Scientist: This site on the DUF6879 domain-containing protein from Micromonosporaceae mixes prolines and aromatic rings with charged side chains. How does a binder cover the nonpolar parts while satisfying the charges?

The target is: MRRTLTDGDFGTEFWQQLATYQHTAWRWENQAVYEITAEQASVDAFLAGHPSDPMEDPYLAPWMRQVAEQTAAGKVIGRVRVLEEPPTDYQRWERWLDTWNTAAGEHIEYLTRTQARQLAEHSPFGKADWWLFDNARVMIMNFDANGRRIQVELTDEPEDVAAAIEFQRCAATATTGSKAAGEDSAHAAR

The starting 63-residue minibinder is: MTKEEQIKELEKLIKQIKKTAKKMNRIVLKSDSGNVKRNLDYATQQGYVIIDSLERAIEILEA

Predicted structure:
């Protein structure tokens, strides 16, 4: 079954999928910016040079605690973020925020747009972002050019799941190759 | 009630929910109970789901 989440159910079911996977969650993250009103205060503070503590942010902190509990229980959650060259202001904030995401146990890998180009052309869901849960279902997120989420689909169709699993394997290979080359180049910025 | 008055009331509700979420997060930071923390984090997440719906209603009124 492949279905579109309705606007009224989108937020609840979206968050419930991320809260209730049993073993693994993995995201392909492909947009340059995301227009999420609840994040804006943290983004603005970061860009002004006065970043707020994410654990005091009522929008960000519940996610961090959920991830920490999930990973402490043996679950695996990760993603690949595709970064523009140079990163957008939003992506600079994400890189800063990822200190807390990785401390909670999330496995986060990065590819530049150049490094990701061939891989991204073969995504089974076009330009969408998506989450693969438990190698069993895919939550597909479509965005407009401004990073506003305009449609979410949920699918457990065998061909969709198989394509997502194969793409994840290809992405893992790409991040391993990029990490060996890119980390050496970026290492001086630590 | 005019469209402008409806928007203003919806914005007031959004502000109240954000304030409540901030208070709940402060309780989480001070709590020793995992069950209390999980219930408050769930409530906060549902608060932001409500905010998304209220913002959608504002967008409809502004169209």
């Amino acid at each position: 079954m492949r279905r579109t989440l309705t606007d009224g159910d989108f937020g609840t079911e979206f968050w419930q999928q991320l809260a209730t996977y049993q073993h693994t969650a993995w995201r392909w993250e492909n947009q340059a910016v995301y227009e999420i009103t609840a994040e804006q205060a943290s983004v603005d503070a970061f860009l002004a040079g006065h970043p707020s503590d994410p654990m005091e942010d009522p929008y960000l902190a519940p996610w961090m605690r959920q991830v920490a509990e999930q990973t402490a229980a043996g679950k695996v959650i990760g993603r690949v973020r595709v970064l523009e060259e140079p990163p957008t202001d939003y992506q600079r904030w994400e890189r800063w925020l990822d200190t807390w995401n990785t401390a909670a146990g999330e496995h986060i890998e990065y590819l530049t747009r150049t490094q990701a180009r061939q891989l991204a052309e073969h995504s089974p869901f076009g330009k969408a972002d998506w989450w693969l849960f438990d190698n069993a279902r895919v939550m597909i997120m479509n965005f407009d050019a401004n990073g506003r989420r305009i449609q979410v689909e949920l699918t457990d169709e065998p061909e969709d799941v198989a394509a997502a699993i194969e793409f994840q394997r290809c992405a893992a290979t790409a991040t391993t190759g990029s990490k060996a080359a890119g980390e050496d180049s970026a290492h001086a910025a630590r | 009630m005019t469209k402008e008055e409806q928007i203003k009331e919806l914005e007031k509700l959004i502000k109240q929910i954000k304030k409540t979420a901030k208070k709940m997060n402060r309780i989480v930071l001070k709590s020793d109970s995992g069950n209390v923390k999980r219930n408050l984090d769930y409530a906060t997440q549902q608060g932001y789901v409500i905010i998304d719906s209220l913002e959608r209603a504002i967008e409809i009124l502004e169209a």

Colleague: We can compare variants with the parent, the best design so far. All structures here, and all gains, losses and ties in binding, are computed rather than measured.

Scientist: What does Gln45 to Gly do, in the binder's second helix?

Colleague: It is predicted to weaken binding greatly. Gln45 rests against the target's Pro62, and with glycine no reliable binding mode emerges. Glycine removes that side chain and probably loosens the helix too.

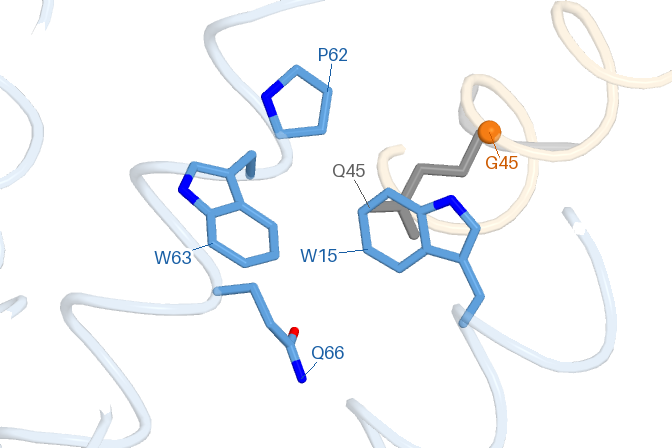
Gln45 to Gly near the target's Trp15 and Pro62, with the old side chain gray, the new orange and target residues blue. Only one of the repeated predictions is pictured each time, with dashes for its possible hydrogen bonds; the discussion ignores those that don't recur across predictions.

Scientist: And its neighbor, Thr44 to Met?

Colleague: Predicted binding is improved. Both residues touch the target's Pro58 and Pro62, but flexible, nonpolar methionine may fit those rings better. The binder's Lys22 also gains contact with Pro58. This variant becomes the parent.

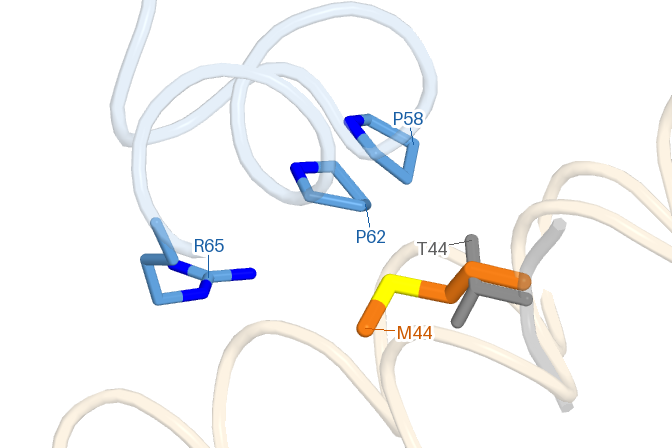
Thr44 to Met beside the target's Pro58 and Pro62.

Scientist: What about Lys22 to Glu in the first helix, with Asp41 to Glu and Arg56 to Gln in the second?

Colleague: The calculation strongly disfavors them, and the binder's placement becomes uncertain. In the parent, Lys22 touches the target's Pro58, while Asp41 meets its Pro62 and forms a salt bridge with its Arg65. Removing Arg56 might ease repulsion from the target's Arg148, but any benefit is hidden in the combination.

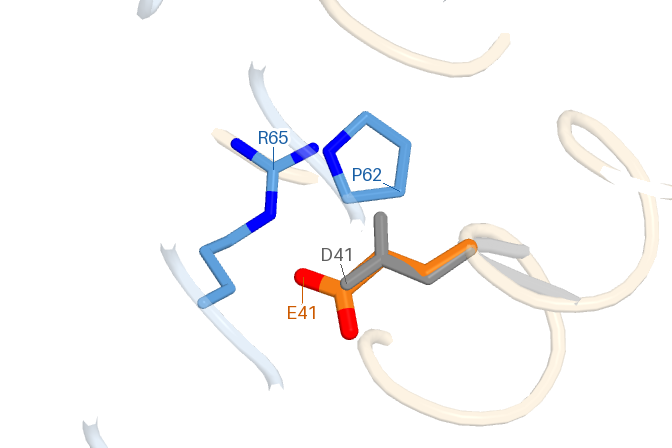
Asp41 to Glu, overlaid on the parent's pose, by the target's Pro62 and Arg65.

Scientist: Arg38 to Asn with Met44 to Phe?

Colleague: Predicted binding falls sharply, with no dependable pose. Asparagine cannot reproduce Arg38's salt bridge to the target's Glu69, and a rigid phenyl ring may suit the prolines less than methionine does. Either could contribute.

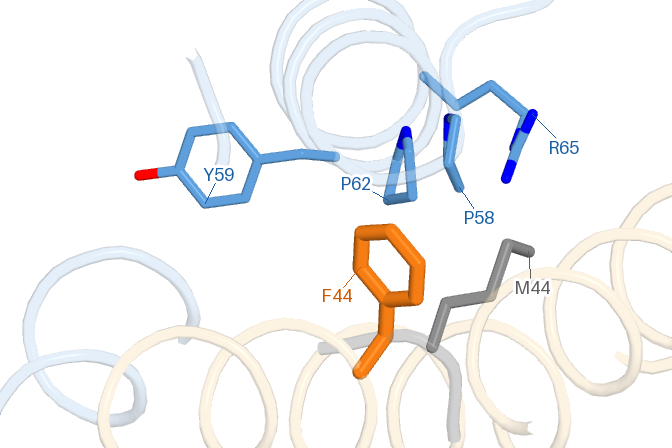
Met44 to Phe near the target's Pro58, Tyr59 and Pro62.

Scientist: How do Asn25 to Tyr and Gln45 to Arg fare?

Colleague: They are heavily disfavored by the calculation, which finds no convincing complex. Asn25, in the first helix, touches the target's Pro58 and hydrogen-bonds to its Met55 backbone and Arg65. Bulky tyrosine probably cannot copy that geometry. Gln45's packing against the target's Trp15 and Pro62 is also at stake, so the cause is unresolved.

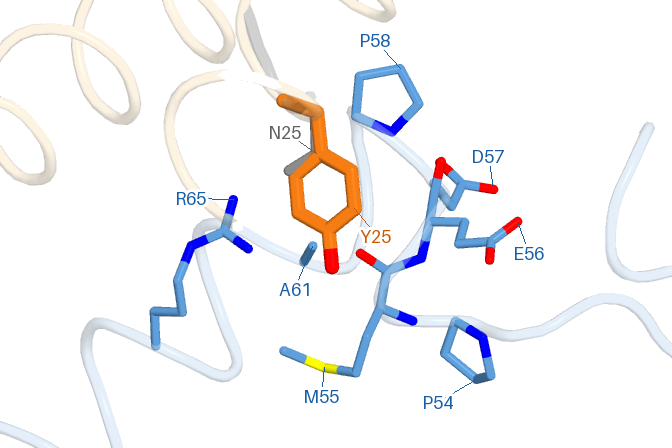
Asn25 to Tyr, overlaid on the parent's pose, near the target's Met55, Pro58 and Arg65.

Scientist: Suppose Lys22 goes to Asn and Tyr48 to Arg.

Colleague: Predicted binding is greatly reduced. Tyr48, in the second helix, lies against the target's Ala38, Pro58 and Tyr59. Arginine keeps Ala38 and Tyr59 and reaches Trp15, but leaves Pro58, which the binder's Asn22 only grazes. The binder's Ala21 picks up Tyr59, yet uncovering the proline and putting charge in a nonpolar patch may cost more.

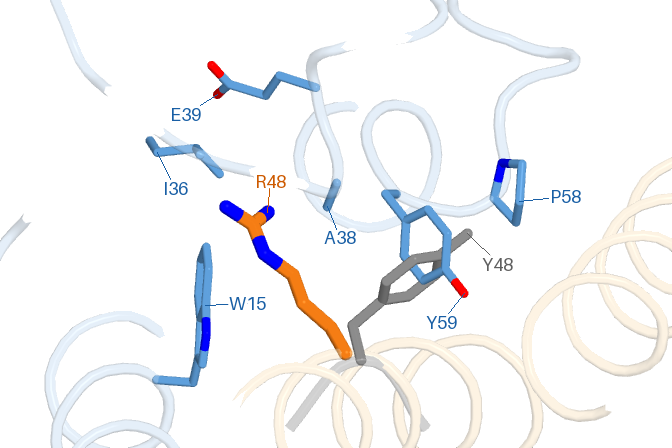
Tyr48 to Arg among the target's Trp15, Ala38, Pro58 and Tyr59.

Scientist: And Tyr48 to Met with Arg56 to Thr?

Colleague: This pair is predicted to weaken binding severely, leaving the docking uncertain. Methionine is nonpolar but lacks tyrosine's flat face, which may matter against the target's Pro58 and Tyr59. The effect of losing the binder's Arg56 cannot be separated out.

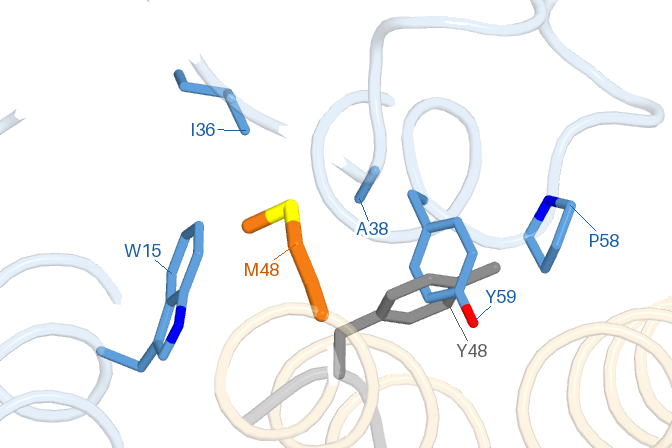
Tyr48 to Met by the target's Ala38, Pro58 and Tyr59.

Scientist: What of Asn25 to Leu, Val28 to Ile and Gln45 to Leu?

Colleague: The calculation strongly disfavors the set and yields no trustworthy pose. Leucine cannot make Asn25's side-chain hydrogen bonds, isoleucine adds bulk where Val28 meets the target's Arg65, and position 45 loses its polar tip. Extra hydrophobicity alone seems insufficient.

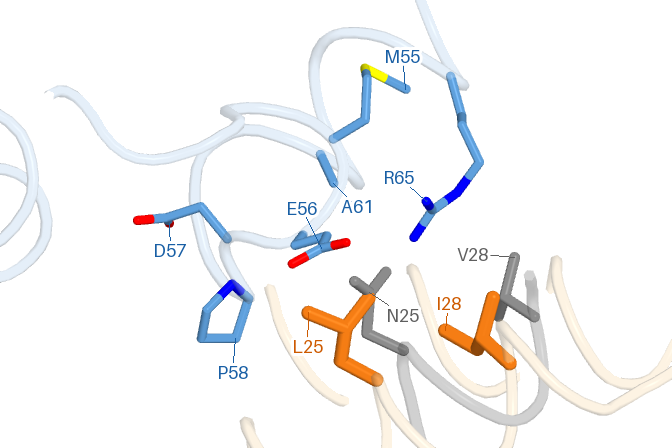
Asn25 to Leu and Val28 to Ile near the target's Met55, Pro58 and Arg65.

Scientist: Gln45 to His, Tyr48 to Phe and Asp52 to Glu, along the second helix?

Colleague: Together they are predicted to strengthen binding, and all carry forward. His45 trades the target's Pro62 for Gly11, hydrogen-bonding to its backbone while staying against Trp15, which the binder's Tyr42 now touches too. Phe48 keeps tyrosine's contacts. Asp52 has no steady partner, whereas the longer Glu52 forms a salt bridge with the target's Arg149. No single substitution can take the credit.

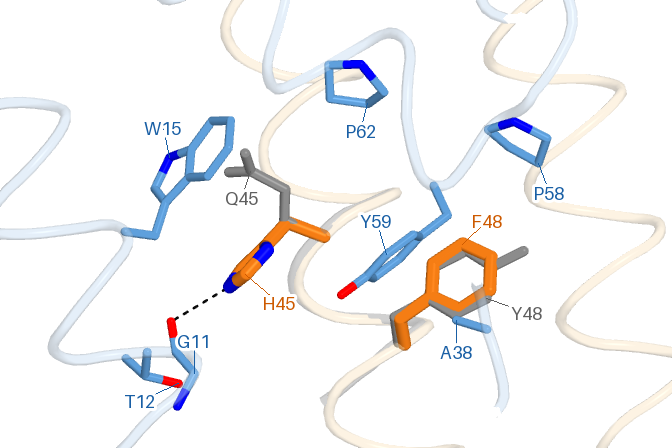
Tyr48 to Phe and Gln45 to His by the target's Gly11, Trp15, Pro58 and Tyr59.

Scientist: Does Arg38 to Lys matter?

Colleague: Predicted binding is essentially unchanged, so the parent stays. Lysine loses arginine's packing against the target's Glu69 but keeps the salt bridge, suggesting that the guanidinium group is dispensable.

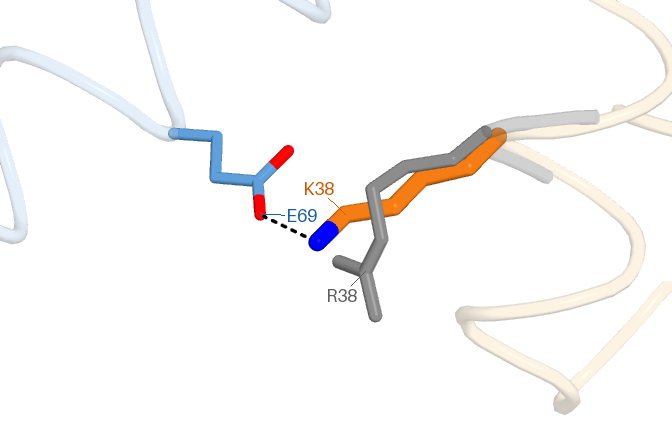
Arg38 to Lys beside the target's Glu69.

Scientist: What happens with Val28 to Glu, in the first helix?

Colleague: It is predicted to weaken binding. Glutamate keeps valine's contact with the target's Arg65 and adds a salt bridge to it, while the binder's Gln46 loses a hydrogen bond to the target's Thr12. Arg65 already pairs with the binder's Asp41, so another carboxylate may not repay the cost of shedding water.

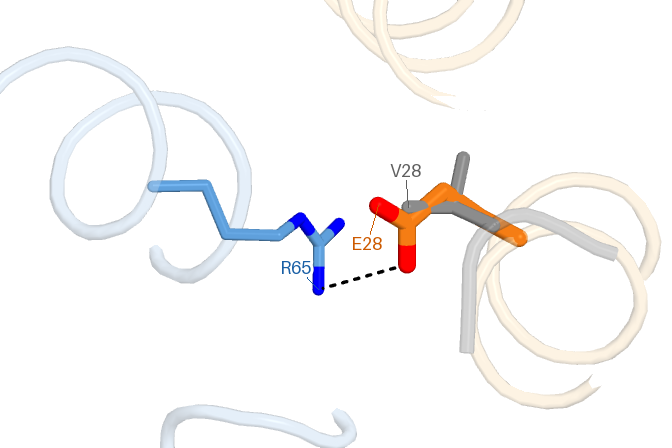
Val28 to Glu beside the target's Arg65.

Scientist: And Leu29 to Ile with Asp41 to Glu?

Colleague: Predicted binding drops steeply, and no clear pose remains. Leu29 only brushes the target's Met55, Glu56 and Arg65, whereas Asp41 sits against Trp15 and Pro62 and pairs with Arg65. Both variants with Glu41 fare badly, hinting that the longer acid fits poorly, though neither isolates it.

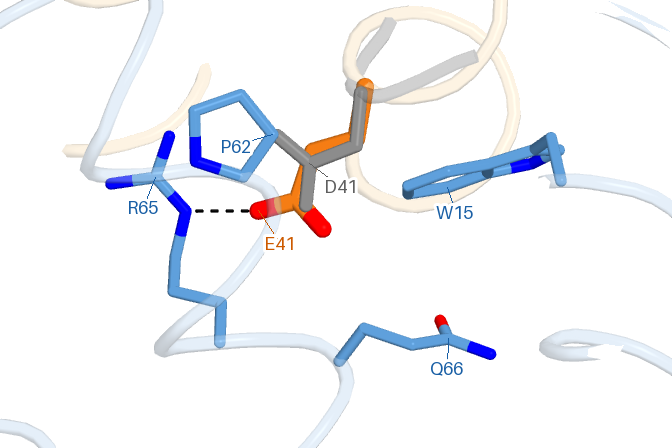
Asp41 to Glu near the target's Trp15, Pro62 and Arg65.

Scientist: Met44 to Ser, His45 to Arg and Phe48 to Tyr?

Colleague: The calculation rates this about level with the parent, which is retained. Ser44 scarcely reaches the target's prolines, Arg45 keeps its Trp15 but loses Gly11, and Tyr48 preserves the ring's contacts. The binder's Glu52 exchanges the target's Arg149 for Phe10. These contacts do not explain the tie, but Arg45 is evidently tolerable in this setting.

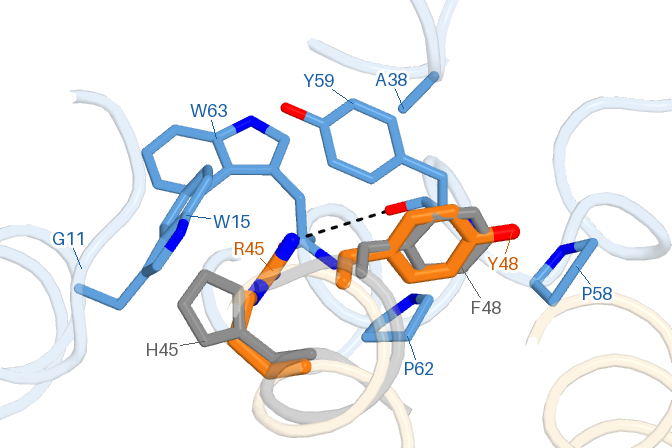
His45 to Arg and Phe48 to Tyr near the target's Gly11, Trp15, Pro58 and Tyr59.

Scientist: How about Leu13 to Gln in the first helix and Glu62 to Lys in the second?

Colleague: The pair is favored by the calculation and enters the parent. Neither position steadily touches the target, before or after, so any effect is presumably indirect. Elsewhere, the binder's Lys37 now meets the target's Arg65 and forms a salt bridge with Glu69, against which Arg38 stops packing. The binder's Asn25 adds a hydrogen bond to the target's Glu56 backbone.

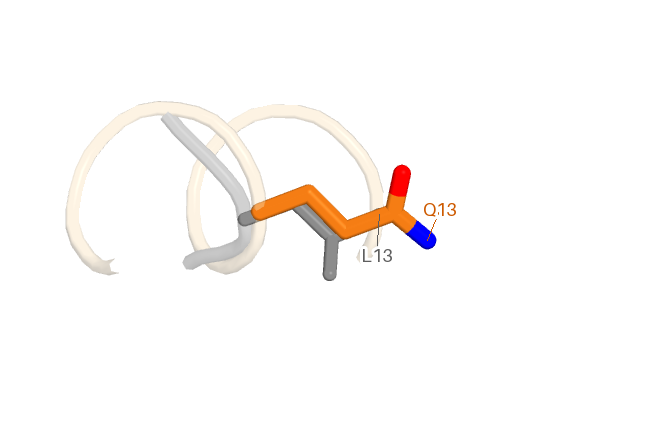
Leu13 to Gln, with no target residue close enough to be drawn.

Scientist: And Arg38 to Ala?

Colleague: Predicted binding holds about steady, and the parent stands. The salt bridges from the binder's Arg38 and Lys37 to the target's Glu69 both disappear, suggesting that this pairing contributes little.

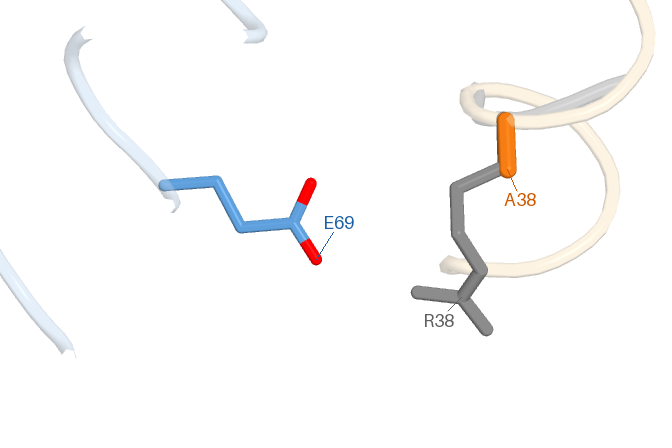
Arg38 to Ala near the target's Glu69.

Scientist: Which design comes out best overall?

Colleague: The one with Gln13, Met44, His45, Phe48, Glu52 and Lys62. Its predicted binding is far better than the start's, with a confidently modelled interface.

Its sequence is: MTKEEQIKELEKQIKQIKKTAKKMNRIVLKSDSGNVKRNLDYAMHQGFVIIESLERAIEILKA

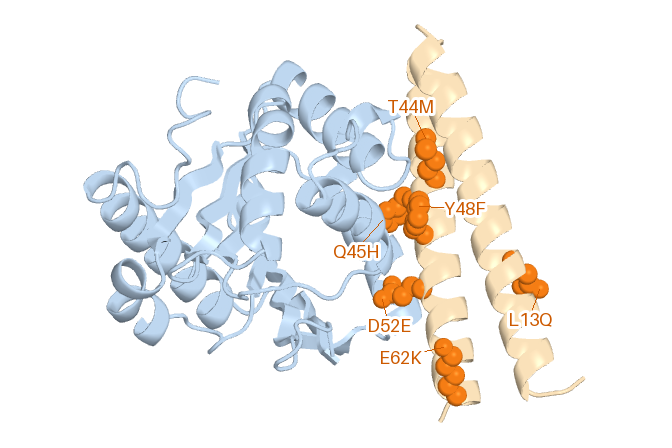
The final complex, with the target pale blue, the binder pale orange and side chains that differ from the start as orange spheres.

Scientist: So what does this target want from a binder?

Colleague: The predictions favor an aromatic ring at binder position 48 against the target's Ala38, Pro58 and Tyr59, and methionine over threonine at 44 against the prolines. They favor keeping Asn25 for hydrogen bonds, with Val28 and the short acid Asp41 at the target's Arg65. His45 by the target's Gly11 and Trp15, Glu52 at its Arg149 and Glu59 at its Arg148 feature in the best design, though none is individually shown to be essential. Binder position 38 tolerates lysine or alanine.

The calculation argues against glycine at 45 and glutamate at 28. Less certainly, since they appear only in combinations, it disfavors glutamate at 41, bulky or nonpolar replacements for Asn25, and losing the ring at 48.